# Designing a nanobody against a Phenylobacterium cupin protein

The target is a cupin domain-containing protein from Phenylobacterium sp.

Target sequence: MPAELTGDIDPTTAWPDNRFAPTANGTSCFVIEVPPDAPYTPPFMHSTETLDYLVVLRGEIYCVLEDGEVLLKTGDICVQRGARHAWSNRTSAPCLLFAVMIDGVSG

Starting nanobody, numbered sequentially: QVQLVESGGGLVQAGASLRLSCAASGSISESEGSKLGWYRQAPGKQRELVAAIKTRDDSTNYADSVKGRFTISRDRAKNMVYLQMNSLKPEDTAVYYCNFVKPNPFYPQESWGQGTQVTVSS

Computed backbone of the complex, before any changes:
Amino acid sequence: MPAELTGDIDPTTAWPDNRFAPTANGTSCFVIEVPPDAPYTPPFMHSTETLDYLVVLRGEIYCVLEDGEVLLKTGDICVQRGARHAWSNRTSAPCLLFAVMIDGVSG
Amino acid sequence: QVQLVESGGGLVQAGASLRLSCAASGSISESEGSKLGWYRQAPGKQRELVAAIKTRDDSTNYADSVKGRFTISRDRAKNMVYLQMNSLKPEDTAVYYCNFVKPNPFYPQESWGQGTQVTVSS
């Protein structure tokens, strides 16, 4: 089911409650700046019922999985299929990601 | 955005009790990973966790140094978080900060209060 893109609206400025998840049967498409890991709060392991396509536009970031982790560098593409994961920016600079999240049905 | 204001700090003698309060303005998310907490920072030291309460199920976590002496609680109706500090020691002297963490799919968003000073004299 095709989704309406927000081509003339910056999604990061139009989403007041930082809501990234797509509507039912929809998609969301955005750029997000992931700050360096906070010194007191560890990366948050979570999952979403979505198929996610991500591209690192600037910087680098770890995708932390239950059984390991993968470093993503500028230009790398990551596909997340609902697995538990966390994002960890271990550098001192923000990481810029382009993301598409596609609503998935788990049951 | 959540704003947090701490109160209840002061100067007390060793062995005394204090109750810190944190007033939250704004909505406190009960989503997975969301938590309210108290941190403290003594001069020249790193800020450290004292106690946290998960907003979904009210489960708690404490630093070993305060277990049995400190209790975190909240009043959901008043949007308040408390830290009951009993049997205070000089080592508990620090600025105490209230904290709220609301994860988004990419990072934990944090809100911090300005802090309240607790000083425990021997």
């Amino acid at each position: 089911m095709p989704a309406e893109l927000t081509g003339d609206i910056d999604p990061t400025t139009a989403w007041p409650d930082n809501r990234f998840a797509p509507t039912a049967n929809g998609t969301s498409c955005f750029v997000i700046e992931v700050p360096p890991d906070a010194p007191y709060t560890p990366p948050f392991m979570h999952s979403t019922e979505t198929l996610d396509y991500l591209v690192v536009l600037r910087g680098e970031i770890y995708c932390v999985l239950e059984d390991g982790e993968v470093l993503l560098k500028t230009g790398d593409i990551c596909v997340q299929r609902g697995a538990r994961h966390a994002w960890s920016n271990r550098t001192s600079a923000p990481c810029l990601l382009f993301a598409v999240m596609i609503d998935g049905v788990s049951g | 955005q959540v704003q947090l204001v701490e109160s209840g700090g002061g100067l007390v003698q060793a062995g005394a009790s204090l109750r810190l309060s944190c007033a939250a303005s704004g909505s406190i998310s009960e989503s997975e990973g969301s938590k309210l907490g108290w941190y403290r920072q003594a001069p020249g030291k790193q800020r450290e966790l004292v106690a946290a309460i998960k907003t979904r199920d009210d489960s708690t976590n404490y630093a070993d140094s305060v277990k049995g002496r400190f209790t975190i609680s909240r009043d959901r109706a008043k949007n308040m978080v408390y830290l009951q500090m009993n049997s205070l020691k000089p080592e508990d002297t620090a600025v105490y900060y209230c904290n709220f963490v609301k994860p988004n799919p990419f990072y934990p968003q944090e809100s911090w209060g300005q802090g309240t000073q607790v000083t425990v004299s021997s």

All structures and binding outcomes here come from computation, not experiment.

## G33P and Y107H

Q: Is weaker binding predicted for this design than for the incumbent, the best design so far?

A: Yes, it is predicted to be far weaker, with no reliable pose. In the starting nanobody, Gly33 in CDR1 grazes the target's Phe44, while Tyr107 in CDR3 rests on its Ile32, Val34 and Pro35. Proline may constrain CDR1, and histidine offers less nonpolar surface.

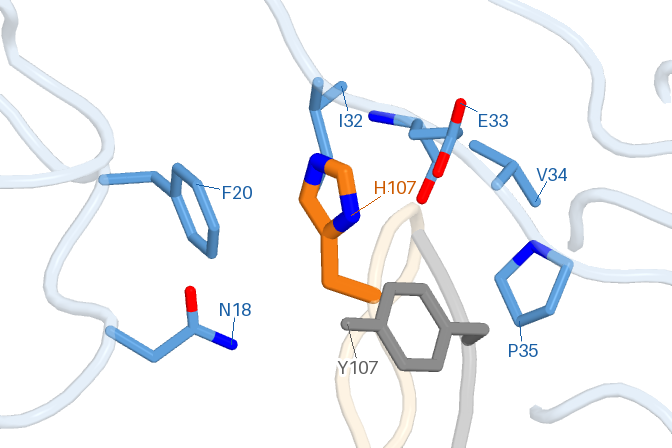
Y107H overlaid on the earlier pose near Ile32, Val34 and Pro35, with the old side chain gray, the new orange and target residues blue. In every panel, a dashed line is a polar contact in that particular model; only those that persist from model to model count as bonds in the text.

## G33F and V101G

Q: Do these substitutions favour predicted binding or disfavour it?

A: They disfavour it strongly, leaving placement uncertain. Gly33 and CDR3's Val101 only brush the target's Phe44 and Thr41, respectively, so crowding or a loosened loop may matter more than lost contact.

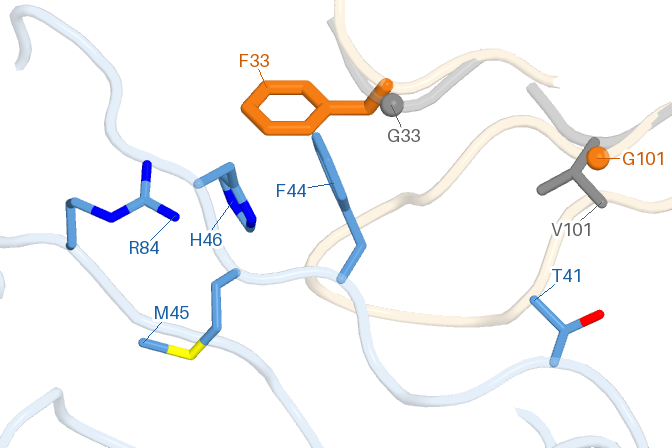
G33F and V101G overlaid on the earlier pose near target Thr41 and Phe44.

## K35Y and P105D

Q: Is this design predicted to bind less or more avidly than the incumbent?

A: More avidly, and it becomes the incumbent. CDR1's Tyr35 skims the target's Thr41, whereas lysine made no steady contact. In CDR3, Asp105 keeps proline's packing on target Phe20 and backbone hydrogen bond to His46, but loses the bond to Trp87. The binder's Lys102 gains target Asn18, while Tyr107 leaves Ile32. These exchanges do not clearly explain the gain.

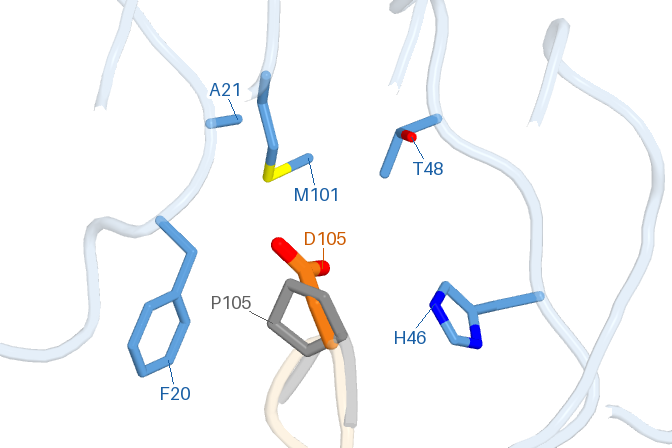
P105D beside target Phe20 and His46.

## Y35H, F106W and Y107A

Q: Is this design expected to bind less well than the incumbent?

A: Yes, much less well, and no dependable pose emerges. CDR3's Phe106 fills a hydrophobic pocket formed by the target's Phe20, Phe30, Ile32, Val34, Leu54, Trp87 and Leu97. Tryptophan may be too large there, while alanine removes the neighbouring Tyr107 ring.

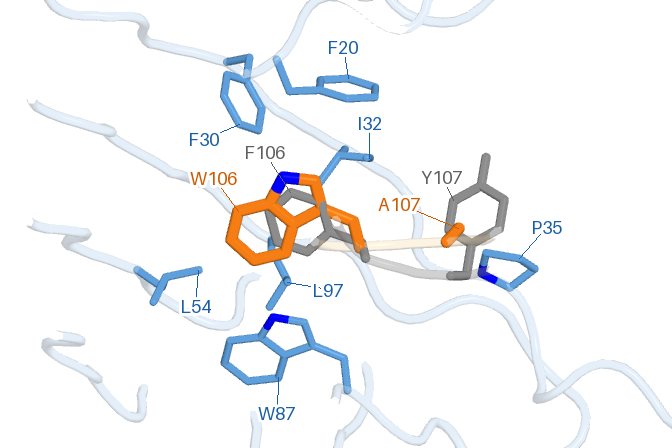
F106W and Y107A near target Phe30, Ile32 and Trp87.

## N104Y and Y107N

Q: Does this pair help or hinder predicted binding?

A: It hinders it greatly, and the pose is unresolved. CDR3's Asn104 lies against the target's Phe20, where tyrosine may not fit. A small, polar Asn107 seems poorly suited to covering target Val34 and Pro35.

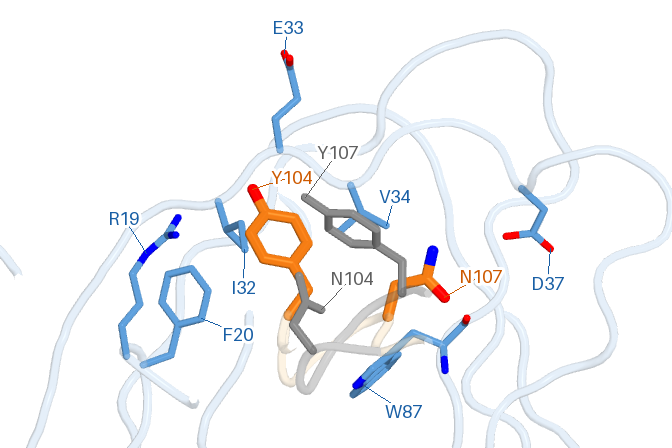
N104Y and Y107N near target Phe20 and Val34.

## K102N and D105V

Q: Should this design bind less or more avidly, by prediction?

A: Far less avidly, without a settled pose. Lys102 had reached the target's Asn18, and Asp105 its Phe20 and His46. Asparagine shortens that reach, and branched valine may distort the backbone bonded to His46.

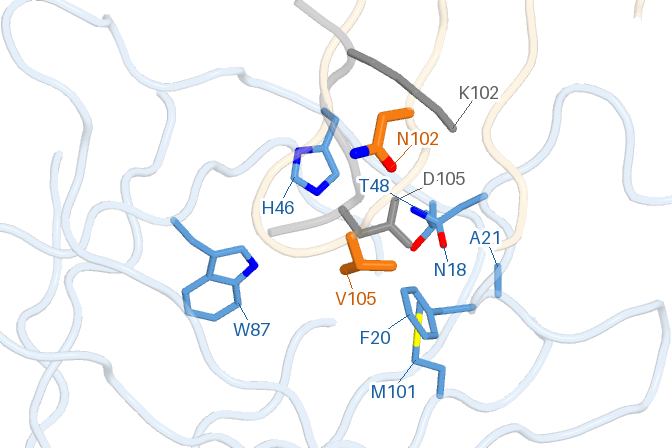
K102N and D105V near target Asn18, Phe20 and His46.

## Y35N, Y107I and P108G

Q: Would one expect a loss of binding here?

A: Yes, a large loss is predicted, with no trustworthy pose. Tyr35 and CDR3's Pro108 had both touched the target's Thr41. Isoleucine keeps position 107 hydrophobic but lacks a flat ring, and glycine may slacken the loop.

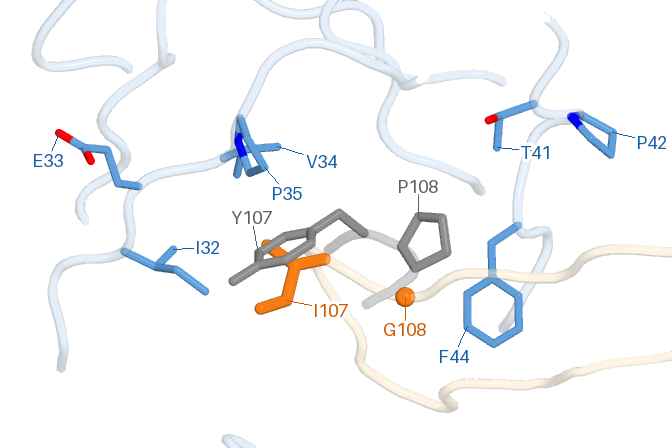
Y107I and P108G near target Val34, Pro35 and Thr41.

## Y35R and D105P

Q: Do these substitutions favour or disfavour modelled binding?

A: They disfavour it. Arg35 only grazes the target's Tyr40 and Thr41. Pro105 regains its backbone bond to target Trp87 and Tyr107 returns to Ile32, while Lys102 loses Asn18. This largely restores the starting contacts, apparently undoing the earlier gain.

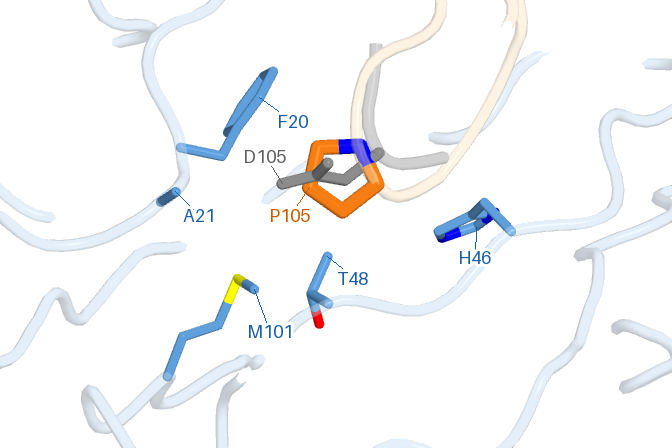
D105P beside target Phe20 and His46.

## D105P, P108N and Q109L

Q: Is predicted binding less or more avid than the incumbent's?

A: About equally avid, so the incumbent stays. Pro105 packs against the target's Phe20 and His46, and Asn108 hydrogen-bonds to its Thr41 and Pro42 backbone. Position 109 makes no steady contact either way. The binder's Glu110 gains packing on Thr41, but Val101 loses it and Lys102 leaves Asn18, so the changes may cancel.

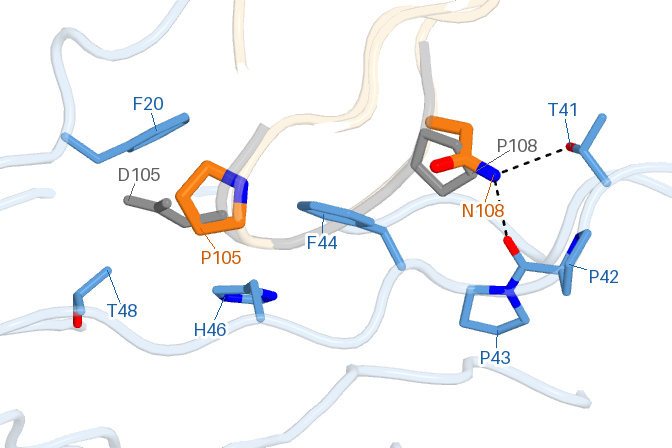
D105P and P108N near target Thr41, Pro42 and His46.

## D105S and Y107T

Q: Would one anticipate poorer modelled binding from this pair?

A: Yes, far poorer, with no reliable placement. Serine offers little packing against the target's Phe20, and threonine probably cannot cover its Val34 and Pro35 as tyrosine does.

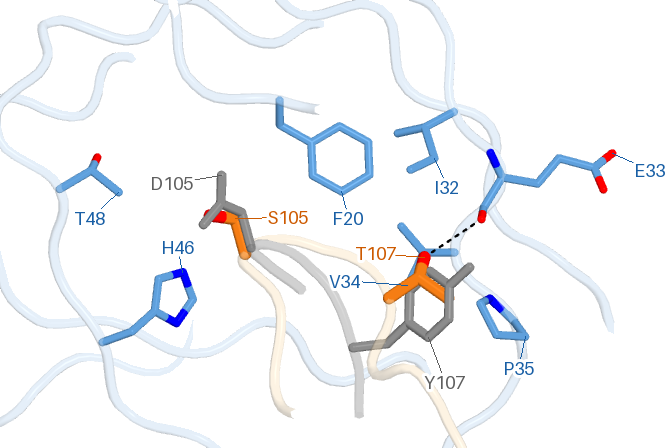
D105S and Y107T near target Phe20, Val34 and Pro35.

## N104T and D105Y

Q: Is modelled binding favoured or disfavoured?

A: Heavily disfavoured, and the pose is uncertain. Both original binder residues lie against the target's Phe20. Threonine may reshape this turn, or tyrosine may crowd the space beside target His46.

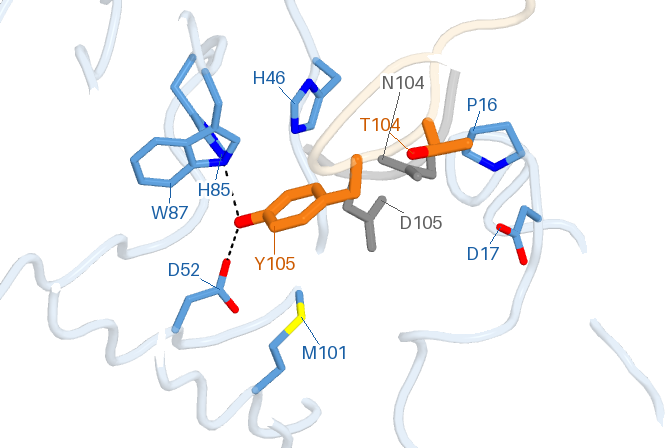
N104T and D105Y near target His46 and Trp87.

## Y35K, D105L and P108S

Q: Is this design expected to bind less or more avidly?

A: More avidly, and all three substitutions carry forward. Leu105 keeps aspartate's contacts and adds packing on the target's His46, Thr48 and Met101, plausibly filling nonpolar space. Ser108 still meets target Thr41, while the restored Lys35 has no steady partner. Tyr107 regains target Ile32, Glu110 gains Ala38 and a hydrogen bond to Tyr40's backbone, and Lys102 loses Asn18. No substitution can take sole credit.

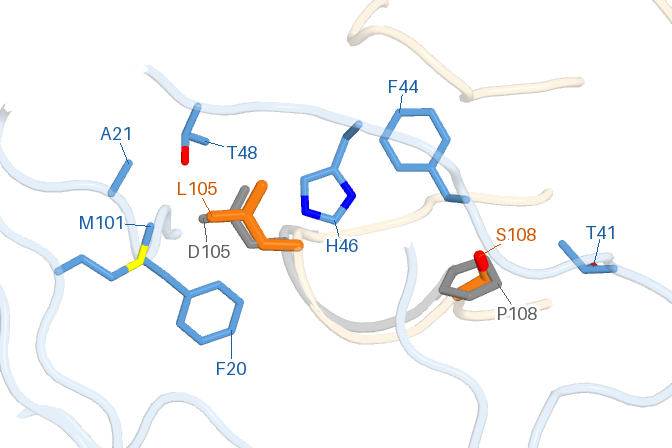
D105L and P108S near target Thr41, His46, Thr48 and Met101.

## K102T and S108G

Q: Is this design's predicted binding weaker than the incumbent's?

A: Yes, it is predicted to be much weaker, with no dependable pose. In the incumbent, Lys102 forms a salt bridge with the target's Asp17 and a hydrogen bond to its Pro16 backbone. Threonine lacks that charge and reach, while glycine removes the side chain resting on target Thr41.

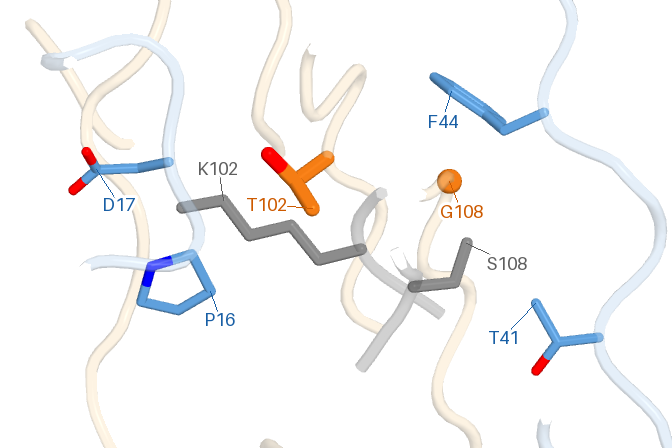
K102T and S108G near target Pro16, Asp17 and Thr41.

## P103S and S108N

Q: Does this pair favour predicted binding or disfavour it?

A: It favours it, and the design becomes the incumbent. Asn108 retains packing on the target's Thr41 and adds a hydrogen bond to its Pro42 backbone. CDR3's Ser103 merely brushes target Phe44, where proline packed. The new bond may outweigh that loss, although Asn108 also appeared in the earlier tie.

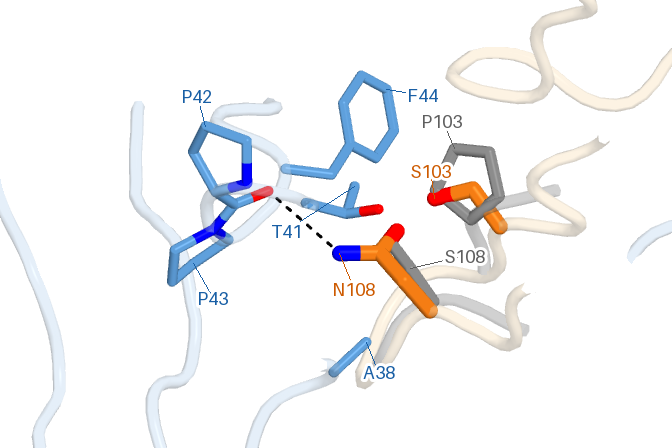
P103S and S108N near target Thr41, Pro42 and Phe44.

## L105Y, Y107W and E110M

Q: Is binding predicted to be less or more avid?

A: Far less avid, and placement is unresolved. Larger rings may overfill the sites of Leu105 and Tyr107. Methionine also cannot reproduce the side-chain hydrogen bonding of CDR3's Glu110, which engages the target's Tyr40 and Thr41.

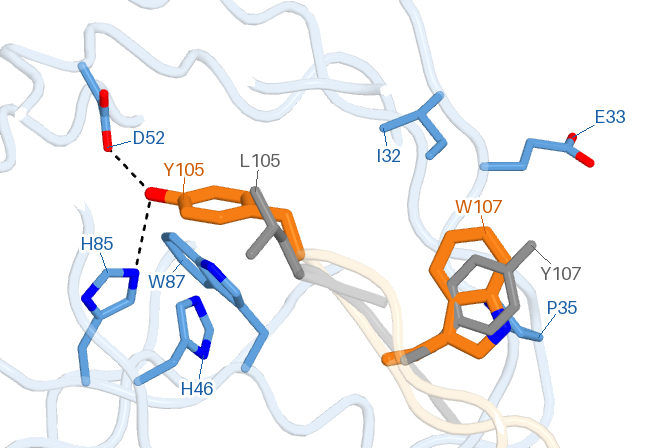
L105Y and Y107W near target Ile32, Pro35 and His46.

## G33A, N104L and F106Y

Q: Is this design expected to bind less well?

A: Yes, far less well. Ala33 and Ser103 now pack on the target's Phe44, while the binder's Glu32 loses it. Leu104 gives up target Phe20 and only skims Phe44. Tyr106 stays in the pocket but loses Phe20 and Val34, perhaps because its hydroxyl suits the nonpolar lining poorly.

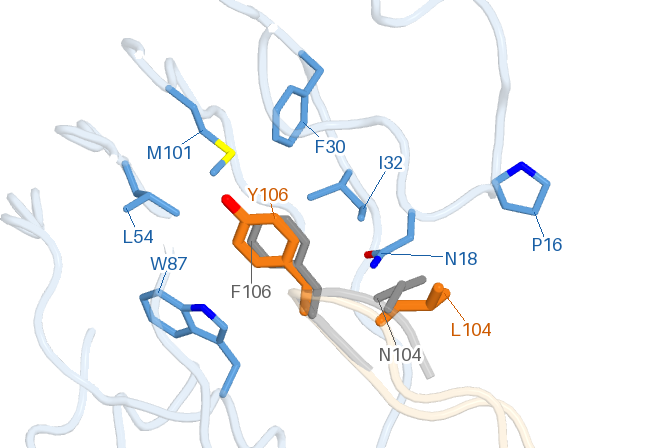
N104L and F106Y near target Phe30, Leu54 and Trp87.

## What the target wants

The best design is the one formed by P103S and S108N. It differs from the start by P103S, P105L and P108N, and is predicted to bind far better, with a confidently modelled interface.

Final sequence: QVQLVESGGGLVQAGASLRLSCAASGSISESEGSKLGWYRQAPGKQRELVAAIKTRDDSTNYADSVKGRFTISRDRAKNMVYLQMNSLKPEDTAVYYCNFVKSNLFYNQESWGQGTQVTVSS

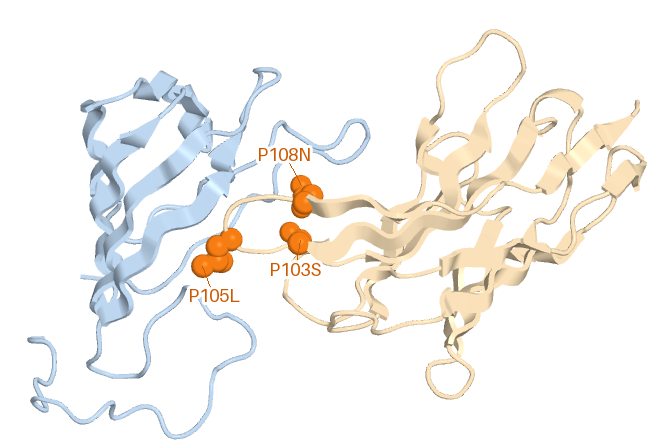
The final complex, with the target pale blue, the binder pale orange and side chains differing from the start as orange spheres.

The predictions favour an interface carried by CDR3. Phe106 fills a hydrophobic pocket lined mostly by target strands, and Tyr107 covers Ile32, Val34 and Pro35 beside it. Position 105 suits leucine, which packs on target His46, Thr48 and Met101 while its backbone bonds to His46. Small Asn104 rests on target Phe20.

Along the target's loop from Ala38 to Pro42, the predictions favour hydrogen-bonding side chains such as Asn108 and Glu110. The binder's framework residues Tyr39, Arg47 and Trp112 pack on target Tyr40, and CDR1's Glu32 meets Phe44.

Substitutions always came in groups, so individual blame is uncertain. Still, the predictions argue against replacing the binder's Gly33, Lys102, Asn104, Phe106 or Tyr107, and against tyrosine at 105 or glycine at 108: every design that does so fares far worse.